Mutating an antibody Fv against a DUF2283 domain-containing protein

The antibody Fv in this study covered a surface of a DUF2283 domain-containing protein made mostly of beta strands, where acidic side chains lay among hydrophobic ones. Every structure was computed, and every effect on binding was judged from a prediction model's assessment of the interface rather than measured.

Target sequence: MKIEYDPKHDLLNIEFISEEAIVDSVELDGVIIDYSKDGSIVAVEILDAGKRTTKNPLDLLNLTIVKEKAVA

Starting Fv: VH: QVQLKESGPGLVAPSQSLSITCTVSGFEDDFPPAHWVRQPPGKGLEWLGMMIVLGIVQYNSALKSRLSISKDNSKSQVFLKMNSLQTDDTAMYYCASLEHDDSGRKLYWGQGTSVTVSS VL: DIVMTQSPSSLAMSVGQKVTMNCKSSQSVFRVRLGKSLAAWYQQKPGQSPKLLIYFNSNRASGVPDRFIGSGSGTDFTLTISSVEAEDLADYFCQQGFITPRTFGGGTKVEIK

Modelled complex:
């Protein structure tokens, strides 16, 4: 998985599948979803990403593994 | 060879509905994405909407309330329906399909079907 | 909506001359995932359906002659015909494929003297 931010255009790209060809894309409220031939989501590109956060999206990036805690 | 052919009513009265069928042939296994575009006489091109391979439809927001795009995979057909026609909906209506990969891209157009909205 | 503004609206050239036309988008049409601007150019000869010439700003579609050259970046895009031929008599349209609705420029009519 690759995460790219273009500060010139304020675009955040989240790529799930590298080098897979995109055959279709759908845009919903400034979020572009890219599909492969088999219907898999290849990438999501978010427009105006900095406007959706209070700071540069990459400065706020926090990668956390969330684990379900056992219930007593 | 990929071919697209539009079939429509020709002449339609105002306030009536338009239905156009795009028949697609020459594709192997996949039914390719379909776009609808219109061109009023002597004017430029206006994108109406599209259906991607997965069947998700996107519409031109200015026309969305009057448009419906659907398909019948068993007949290799894509349909455009437009309600509440007015005289300014007079145009040549095209369907188009895109075949692409990273090395090349080809856009197949139908020859168009003329629609006149008149009393 | 993204507005695509074309100039000039018409021009007339002799065979062999260089033709240049411009298209300006009201906002960026750049896709990070593709590393490309989603600007396209179409040719429409009299009485015919449009034909794709250029996609991704600079890529020629299959079967398009090398004399058709797309260039530009940001919001400014150019179609160049390096040495115009008589068969290039047509209207030319730019188009953005970045967001919905897809939008076309108003066109440039190319006439051959």
């Amino acid at each position: 998985m690759k995460i790219e931010y273009d500060p010139k255009h304020d675009l955040l790209n989240i790529e799930f599948i590298s080098e897979e060809a995109i055959v279709d894309s759908v845009e919903l409220d400034g979020v572009i979803i890219d599909y492969s031939k088999d219907g898999s989501i290849v990438a999501v590109e978010i427009l105006d990403a900095g406007k959706r956060t209070t700071k540069n999206p990459l400065d706020l990036l926090n990668l956390t593994i969330v684990k379900e805690k056992a219930v007593a | 060879q990929v071919q697209l052919k539009e079939s429509g009513p020709g002449l339609v009265a105002p306030s009536q509905s338009l239905s156009i069928t795009c028949t697609v042939s020459g594709f192997e296994d996949d039914f390719p994405p379909a776009h609808w575009v219109r061109q009023p006489p002597g004017k430029g091109l206006e994108w109406l909407g599209m259906m991607i391979v997965l069947g998700i439809v996107q519409y031109n927001s200015a026309l969305k309330s009057r448009l419906s795009i659907s398909k019948d995979n068993s007949k290799s057909q894509v349909f455009l329906k437009m309600n509440s026609l007015q005289t300014d909906d007079t145009a040549m209506y095209y369907c188009a399909s895109l075949e692409h990969d990273d090395s090349g891209r080809k856009l197949y157009w139908g020859q168009g079907t003329s629609v006149t909205v008149s009393s | 909506d993204i507005v695509m503004t074309q100039s000039p609206s018409s021009l007339a050239m002799s065979v062999g001359q260089k033709v240049t036309m411009n298209c300006k988008s009201s906002q960026s049409v750049f896709r990070v995932r593709l590393g490309k601007s989603l600007a396209a150019w179409y040719q429409q000869k009299p009485g015919q359906s449009p034909k794709l010439l250029i996609y991704f700003n600079s890529n020629r579609a299959s079967g398009v002659p090398d004399r058709f050259i797309g260039s530009g970046s940001g919001t400014d895009f150019t179609l160049t015909i390096s040495s115009v031929e008589a068969e290039d008599l047509a209207d030319y349209f730019c188009q953005q494929g970045f967001i919905t609705p897809r939008t076309f420029g108003g066109g440039t009519k190319v006439e051959i003297k």

HC and LC mark residues of the antibody's heavy and light chains, numbered sequentially along each chain rather than by an antibody scheme. Each variant was made from the baseline, meaning the best design up to that point.

1. LC Ile99, a CDR-L3 residue resting against target Glu27, was mutated to Leu. Predicted binding was essentially unchanged, and the starting design remained the baseline. Leucine kept the contact and also reached target Leu47, but rearranging the branches of this hydrophobic side chain brought no evident benefit.

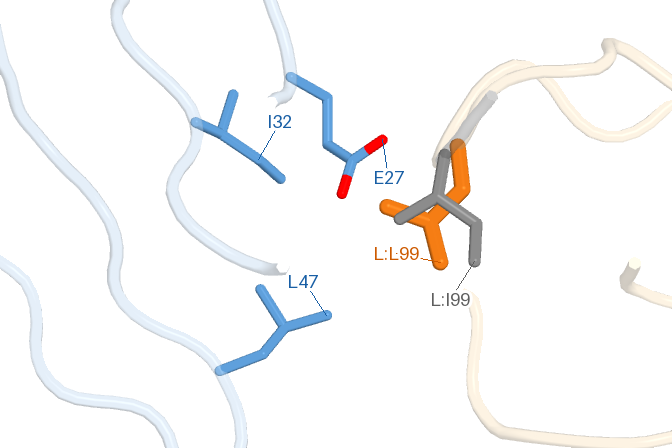
LC Ile99 to Leu beside target Glu27, Ile32 and Leu47, with the old side chain in gray, the new one in orange and target residues in blue. These views use one predicted model apiece and draw its polar contacts as dashes; the discussion ignores those that don't recur across predictions.

2. Two CDR-L1 mutations came together, LC Arg31 to Lys and LC Arg33 to Val. Arg31 had touched target Ile32 and formed salt bridges with target Asp34 and Glu45. Arg33 had paired with target Glu15, contacted target Ile22 and Ala43, and hydrogen-bonded to target Glu20 and Glu45. The variant was a poorer predicted binder and was dropped. It could not be placed reliably on the target, leaving its contacts unknown. Losing two arginines from an acidic surface was a plausible cause, though their effects could not be separated.

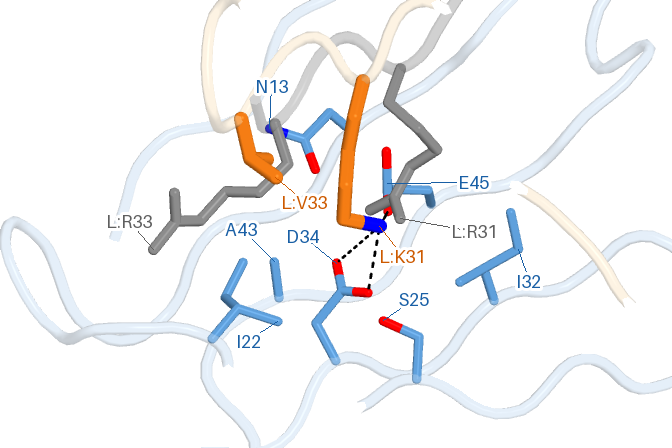
LC Arg31 to Lys and LC Arg33 to Val, with target residues including Ile22, Ile32, Asp34 and Glu45.

3. In CDR-H2, HC Ile56 lay against target Val26 and Tyr35 and was changed to Asn. The result was a predicted loss, so isoleucine stayed. Asparagine made no consistent contact, and HC Gln58 lost its hydrogen bond to the backbone of target Glu27, although LC Arg33 gained one to the backbone of target Ile17. A polar amide was probably a poor match for the valine and aromatic ring.

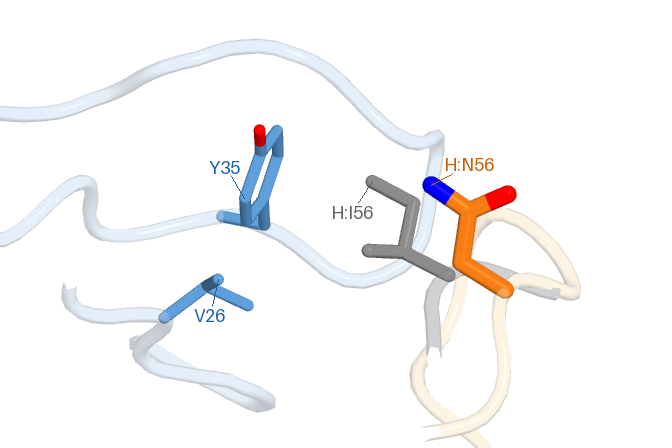
HC Ile56 to Asn, with target Val26 and Tyr35.

4. HC Gln58 to Ser shortened a side chain that had touched target Val26 and hydrogen-bonded to the backbone of target Glu27. Predicted binding was weaker, and the baseline stood. Serine only grazed Glu27 and was probably too short to replace the glutamine's interactions. A new contact between LC Arg33 and target Asn13 did not make up the difference.

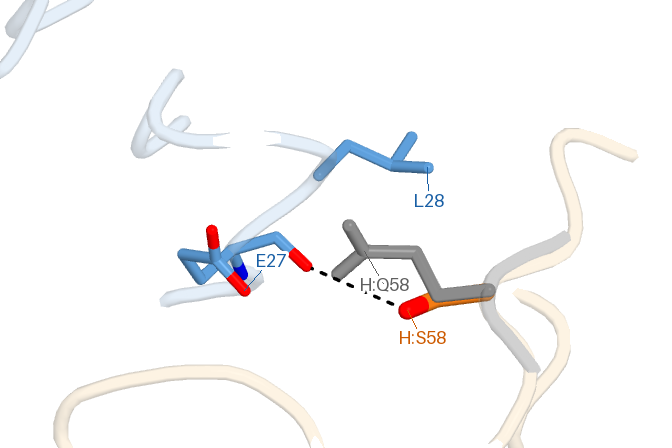
HC Gln58 to Ser near target Glu27 and Leu28, with the old binder superimposed on the new pose.

5. HC Ile52, in contact with target Asp24, Val26 and Tyr35, was mutated to Thr. This variant was a better predicted binder and became the baseline. Threonine gave up the two hydrophobic partners but stayed against Asp24 and hydrogen-bonded to it. Nearby, HC Leu54 gained a backbone hydrogen bond to the same aspartate and a contact with target Val23, while HC Gln58 lost its bond to target Glu27. The gain may have come from how CDR-H2 settled around Asp24 as much as from the hydroxyl itself.

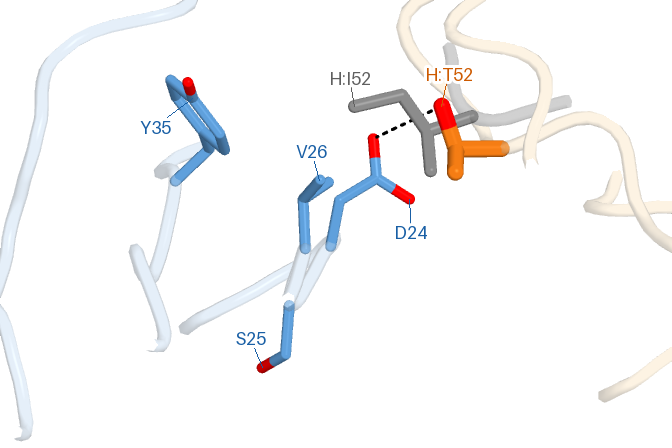
HC Ile52 to Thr, with target Asp24, Ser25, Val26 and Tyr35.

6. LC Arg31 to Lys was combined with LC Ile99 to Val. The arginine had bridged target Asp34 and Glu45 beside target Ile32, and the isoleucine had touched target Glu27. A large predicted loss followed, and neither mutation was kept. No dependable binding geometry emerged. Lysine retains the charge but lacks arginine's broad, flat array of hydrogen-bond donors, so it may have been unable to hold both acids. The valine could also have contributed.

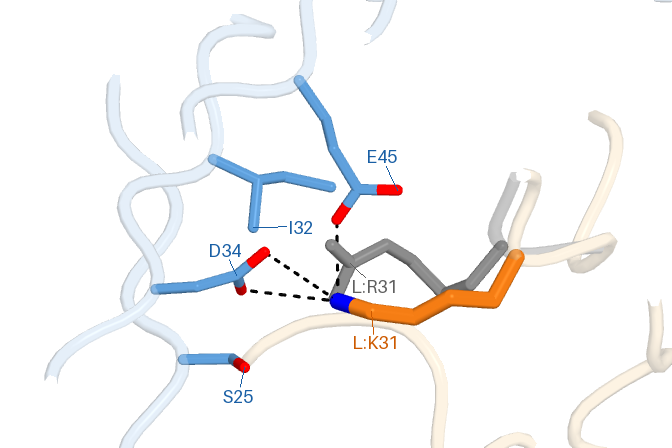
LC Arg31 to Lys, with target Ser25, Ile32, Asp34 and Glu45.

7. LC Val32 to Leu enlarged a residue that sat among target Glu4, Asp6, Leu11, Asn13 and Glu45. Predicted binding was much stronger, and the mutation joined HC Thr52 in the baseline. Leucine still touched the first four and kept a backbone hydrogen bond to Glu45, though it no longer packed against that residue. LC Arg33 gained a salt bridge with target Asp34 and lost its bond to the backbone of target Glu20. HC Gln58 regained its bond to target Glu27 but left target Val26, and LC Ser28 stopped packing against target His9. Since leucine acquired no new partners, a better fit or these surrounding adjustments may have produced the gain.

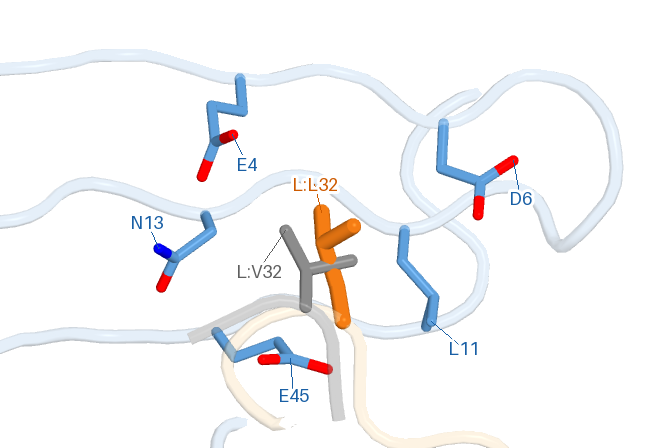
LC Val32 to Leu, with target Glu4, Asp6, Leu11, Asn13 and Glu45.

8. LC Phe98, whose ring met target Ile32 and Leu47, was changed to Glu. The prediction hardly moved, and phenylalanine was retained. Glutamate touched only Leu47, while LC Phe30 picked up target Leu11 and LC Ile99 reached target Leu47. Those additions may have offset the missing ring, or the ring may have contributed little.

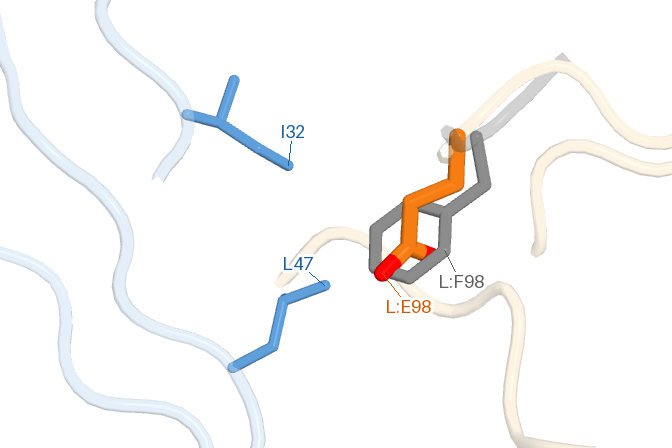
LC Phe98 to Glu, with target Ile32 and Leu47.

9. LC Arg33 to Asn was paired with LC Asn57 to Ala in CDR-L2. In this baseline, Arg33 touched target Ile22, formed a salt bridge with target Asp34 and bonded through its backbone to target Glu45; Asn57 had no consistent contact. The pair gave a predicted loss and was discarded. Asn33 kept the backbone bond and hydrogen-bonded to target Asn13 and Asp34, while Ala57 found no partner. HC Gln58 regained target Val26, but HC Val53 lost target Val23 and LC Phe98 lost target Ile32. The shorter reach of asparagine may have mattered, although an indirect effect of the alanine could not be excluded.

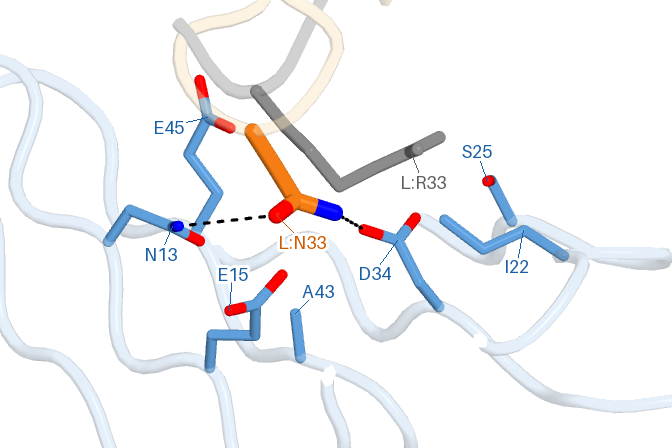
LC Arg33 to Asn, with target residues including Asn13, Ile22, Asp34 and Glu45.

10. This variant carried HC Ile56 to Phe and LC Arg31 to Asn. The isoleucine had covered target Val26 and Tyr35, and the arginine had engaged target Ile32, Asp34 and Glu45. It was a far poorer predicted binder and was set aside. Its position on the target was too uncertain to assign contacts. A short, neutral asparagine cannot reproduce the salt bridges, and phenylalanine might have crowded its site; either could have driven the loss.

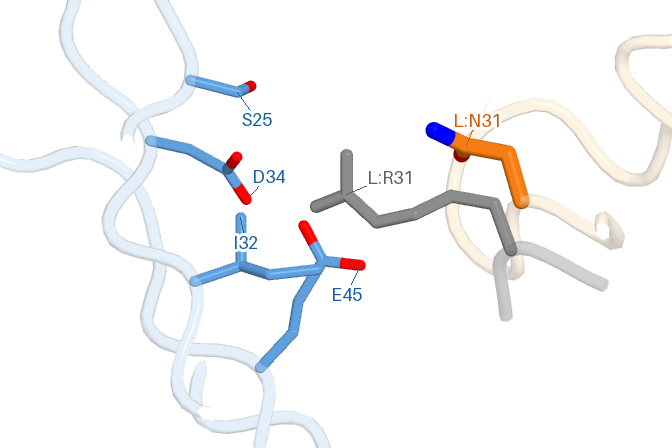
LC Arg31 to Asn, with target Ser25, Ile32, Asp34 and Glu45.

11. LC Phe30 to Tyr and LC Arg33 to Gln were made together. Phe30 had leaned on target His9, while Arg33 had contacted target Ile22, Asp34 and Glu45. The outcome was a predicted gain, and both mutations entered the baseline. Tyrosine stayed against His9. Glutamine kept the backbone bond to Glu45, hydrogen-bonded to target Asn13 and Glu15, and lay against Glu15 and target Ala43. A positive charge was therefore not essential at LC position 33. Being one methylene longer than asparagine may have helped glutamine reach Glu15, but its share of the gain could not be separated from tyrosine's.

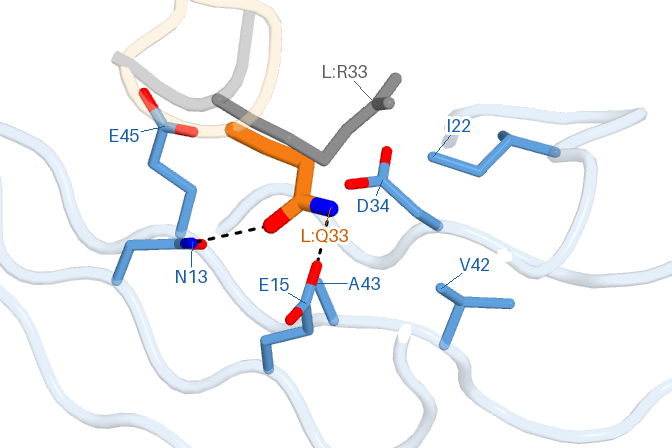
LC Arg33 to Gln, with target residues including Asn13, Glu15, Ala43 and Glu45.

12. HC His100 in CDR-H3 was mutated to Gln. It had touched target Val23 in the starting design but had no stable contact by this stage. Predicted binding stayed about level, so the baseline was kept. Glutamine did not engage the target either, which probably explained the lack of effect.

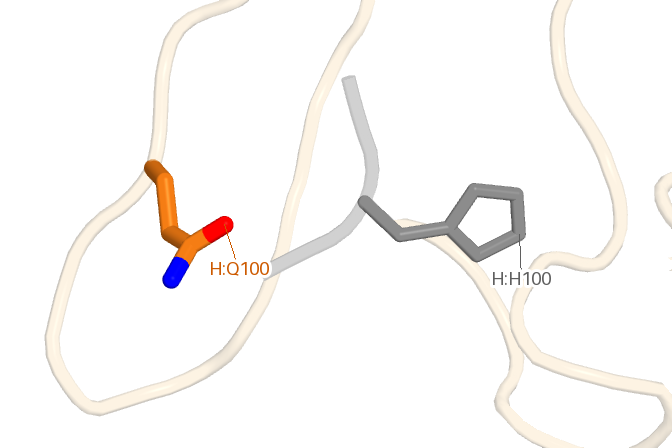
HC His100 to Gln, with the old binder superimposed on the new pose and no target residue near enough to draw.

13. HC Thr52 to Ser accompanied LC Leu32 to Met. Threonine had hydrogen-bonded to target Asp24, and leucine had nestled among target Glu4, Asp6, Leu11 and Asn13. Predicted binding was weaker, and both mutations were left behind. Serine preserved the interactions with Asp24, while methionine kept leucine's partners and added packing against target Tyr5 and Glu45. The contacts did not explain the loss. Methionine's flexibility or the missing threonine methyl group might have carried a cost.

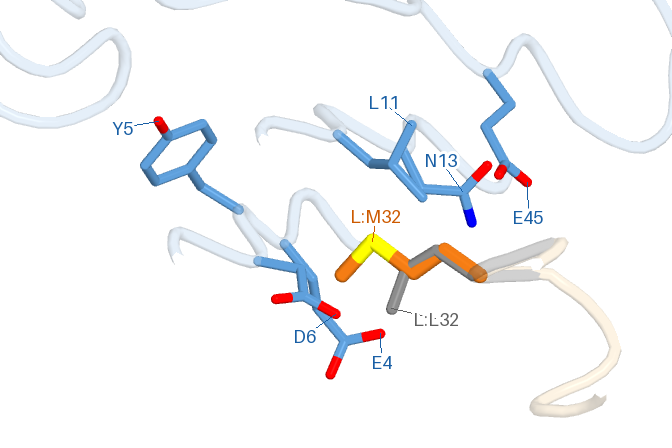
LC Leu32 to Met, with target Glu4, Tyr5, Asp6, Leu11, Asn13 and Glu45.

14. HC Thr52 to Leu and LC Arg31 to Val put hydrophobic side chains in place of one bonded to target Asp24 and another bridging target Asp34 and Glu45. The predicted loss was large, and the baseline held. The modelled complex was too uncertain to interpret. Neither new side chain can hydrogen-bond to a carboxylate, and the result added to the suspicion that LC Arg31 was an anchor, without isolating it.

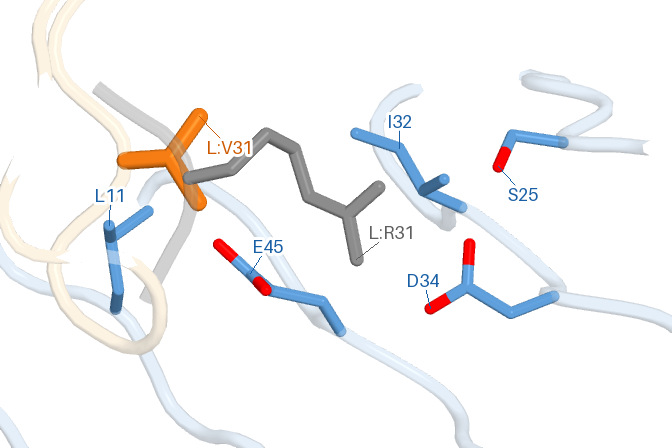
LC Arg31 to Val near target Ile32, Asp34 and Glu45, with the variant superimposed on the earlier design's pose.

15. HC Thr52 to Tyr was combined with LC Ile99 to Leu, at positions touching target Asp24 and Glu27, respectively. The variant was a comparable predicted binder and was not adopted. Leucine kept the Glu27 contact. Tyrosine lost the hydrogen bond but rested against Asp24 and target Val26, suggesting that packing could stand in for that bond, at least in this combination.

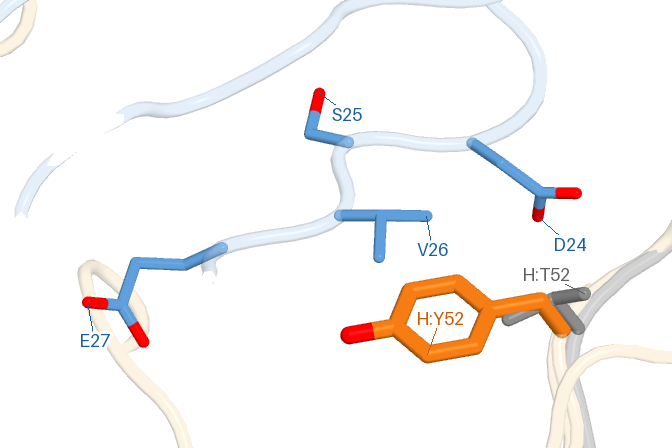
HC Thr52 to Tyr, with target Asp24, Ser25, Val26 and Glu27.

16. HC Leu98, a CDR-H3 residue with no consistent target contact, was changed to Arg. There was no clear predicted gain or loss, and leucine stayed. Arginine also found no partner, so extra positive charge seemed of little use without an acid to pair with.

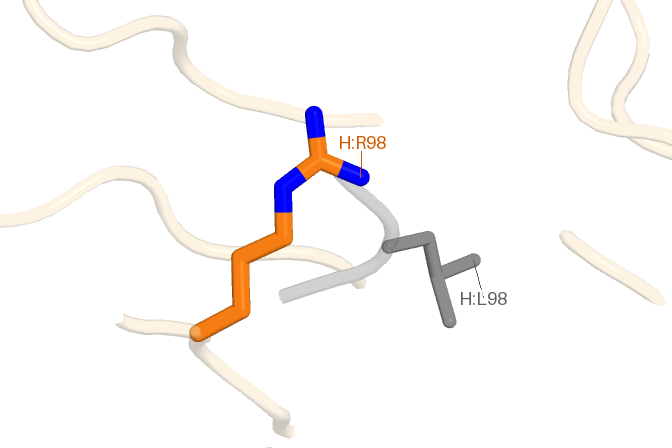
HC Leu98 to Arg, with the old binder overlaid on the new pose and no target residue close enough to show.

17. HC Ser103 to Ile altered another CDR-H3 residue that lacked a stable contact. Predicted binding was much the same, and the mutation was not carried forward. Isoleucine likewise made no lasting contact, presumably leaving its added hydrophobic surface unused.

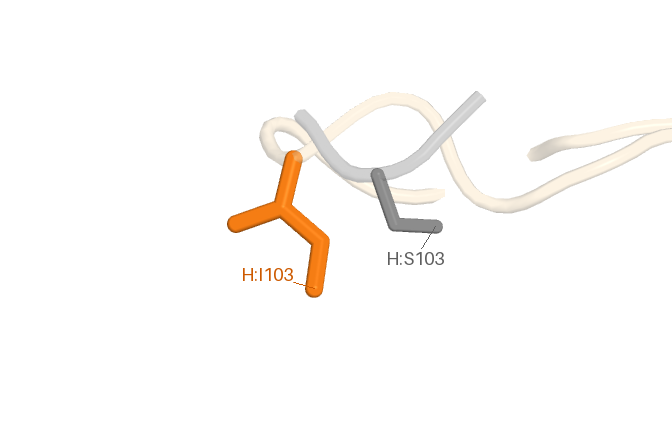
HC Ser103 to Ile, with the old binder overlaid on the new pose and no target residue within drawing range.

The best design was variant 11, which carried HC Ile52 to Thr, LC Phe30 to Tyr, LC Val32 to Leu and LC Arg33 to Gln. It was a far better predicted binder than the starting Fv, and its interface was modelled with confidence.

Final Fv: VH: QVQLKESGPGLVAPSQSLSITCTVSGFEDDFPPAHWVRQPPGKGLEWLGMMTVLGIVQYNSALKSRLSISKDNSKSQVFLKMNSLQTDDTAMYYCASLEHDDSGRKLYWGQGTSVTVSS VL: DIVMTQSPSSLAMSVGQKVTMNCKSSQSVYRLQLGKSLAAWYQQKPGQSPKLLIYFNSNRASGVPDRFIGSGSGTDFTLTISSVEAEDLADYFCQQGFITPRTFGGGTKVEIK

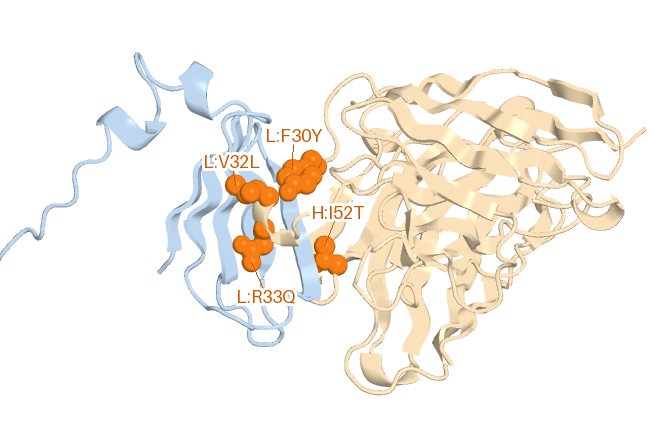
The whole final complex, with the target in pale blue, the binder in pale orange and the side chains that differ from the start as orange spheres.

The predictions favored a binder that held this target chiefly through CDR-L1 and CDR-H2. In CDR-L1, that meant arginine at LC 31 to bridge target Asp34 and Glu45, and leucine at LC 32, the most beneficial single mutation, against target Leu11 and its polar neighbors. Glutamine at LC 33, reaching target Asn13 and Glu15, was favored together with tyrosine at LC 30 against target His9. The backbones of LC 32 and 33 both bonded to target Glu45.

In CDR-H2, the predictions preferred threonine to isoleucine at HC 52, where it joined the backbones of HC Val53 and Leu54 around target Asp24; tyrosine was also tolerated in one pairing. Hydrophobic isoleucine at HC 56 and long, polar glutamine at HC 58 outperformed asparagine and serine, respectively, although neither was among the final contacts. A salt bridge from HC Asp30 to target Lys37 appeared in the final model but was never tested. LC 98 and 99 tolerated some change, and the CDR-H3 mutations made little difference.

Above all, the predictions argued against replacing LC Arg31: every variant that did so lost a reliable pose, though each also carried a second mutation. Valine or asparagine at LC 33 and methionine at LC 32 were likewise disfavored, with the same caution that they were tried only in pairs.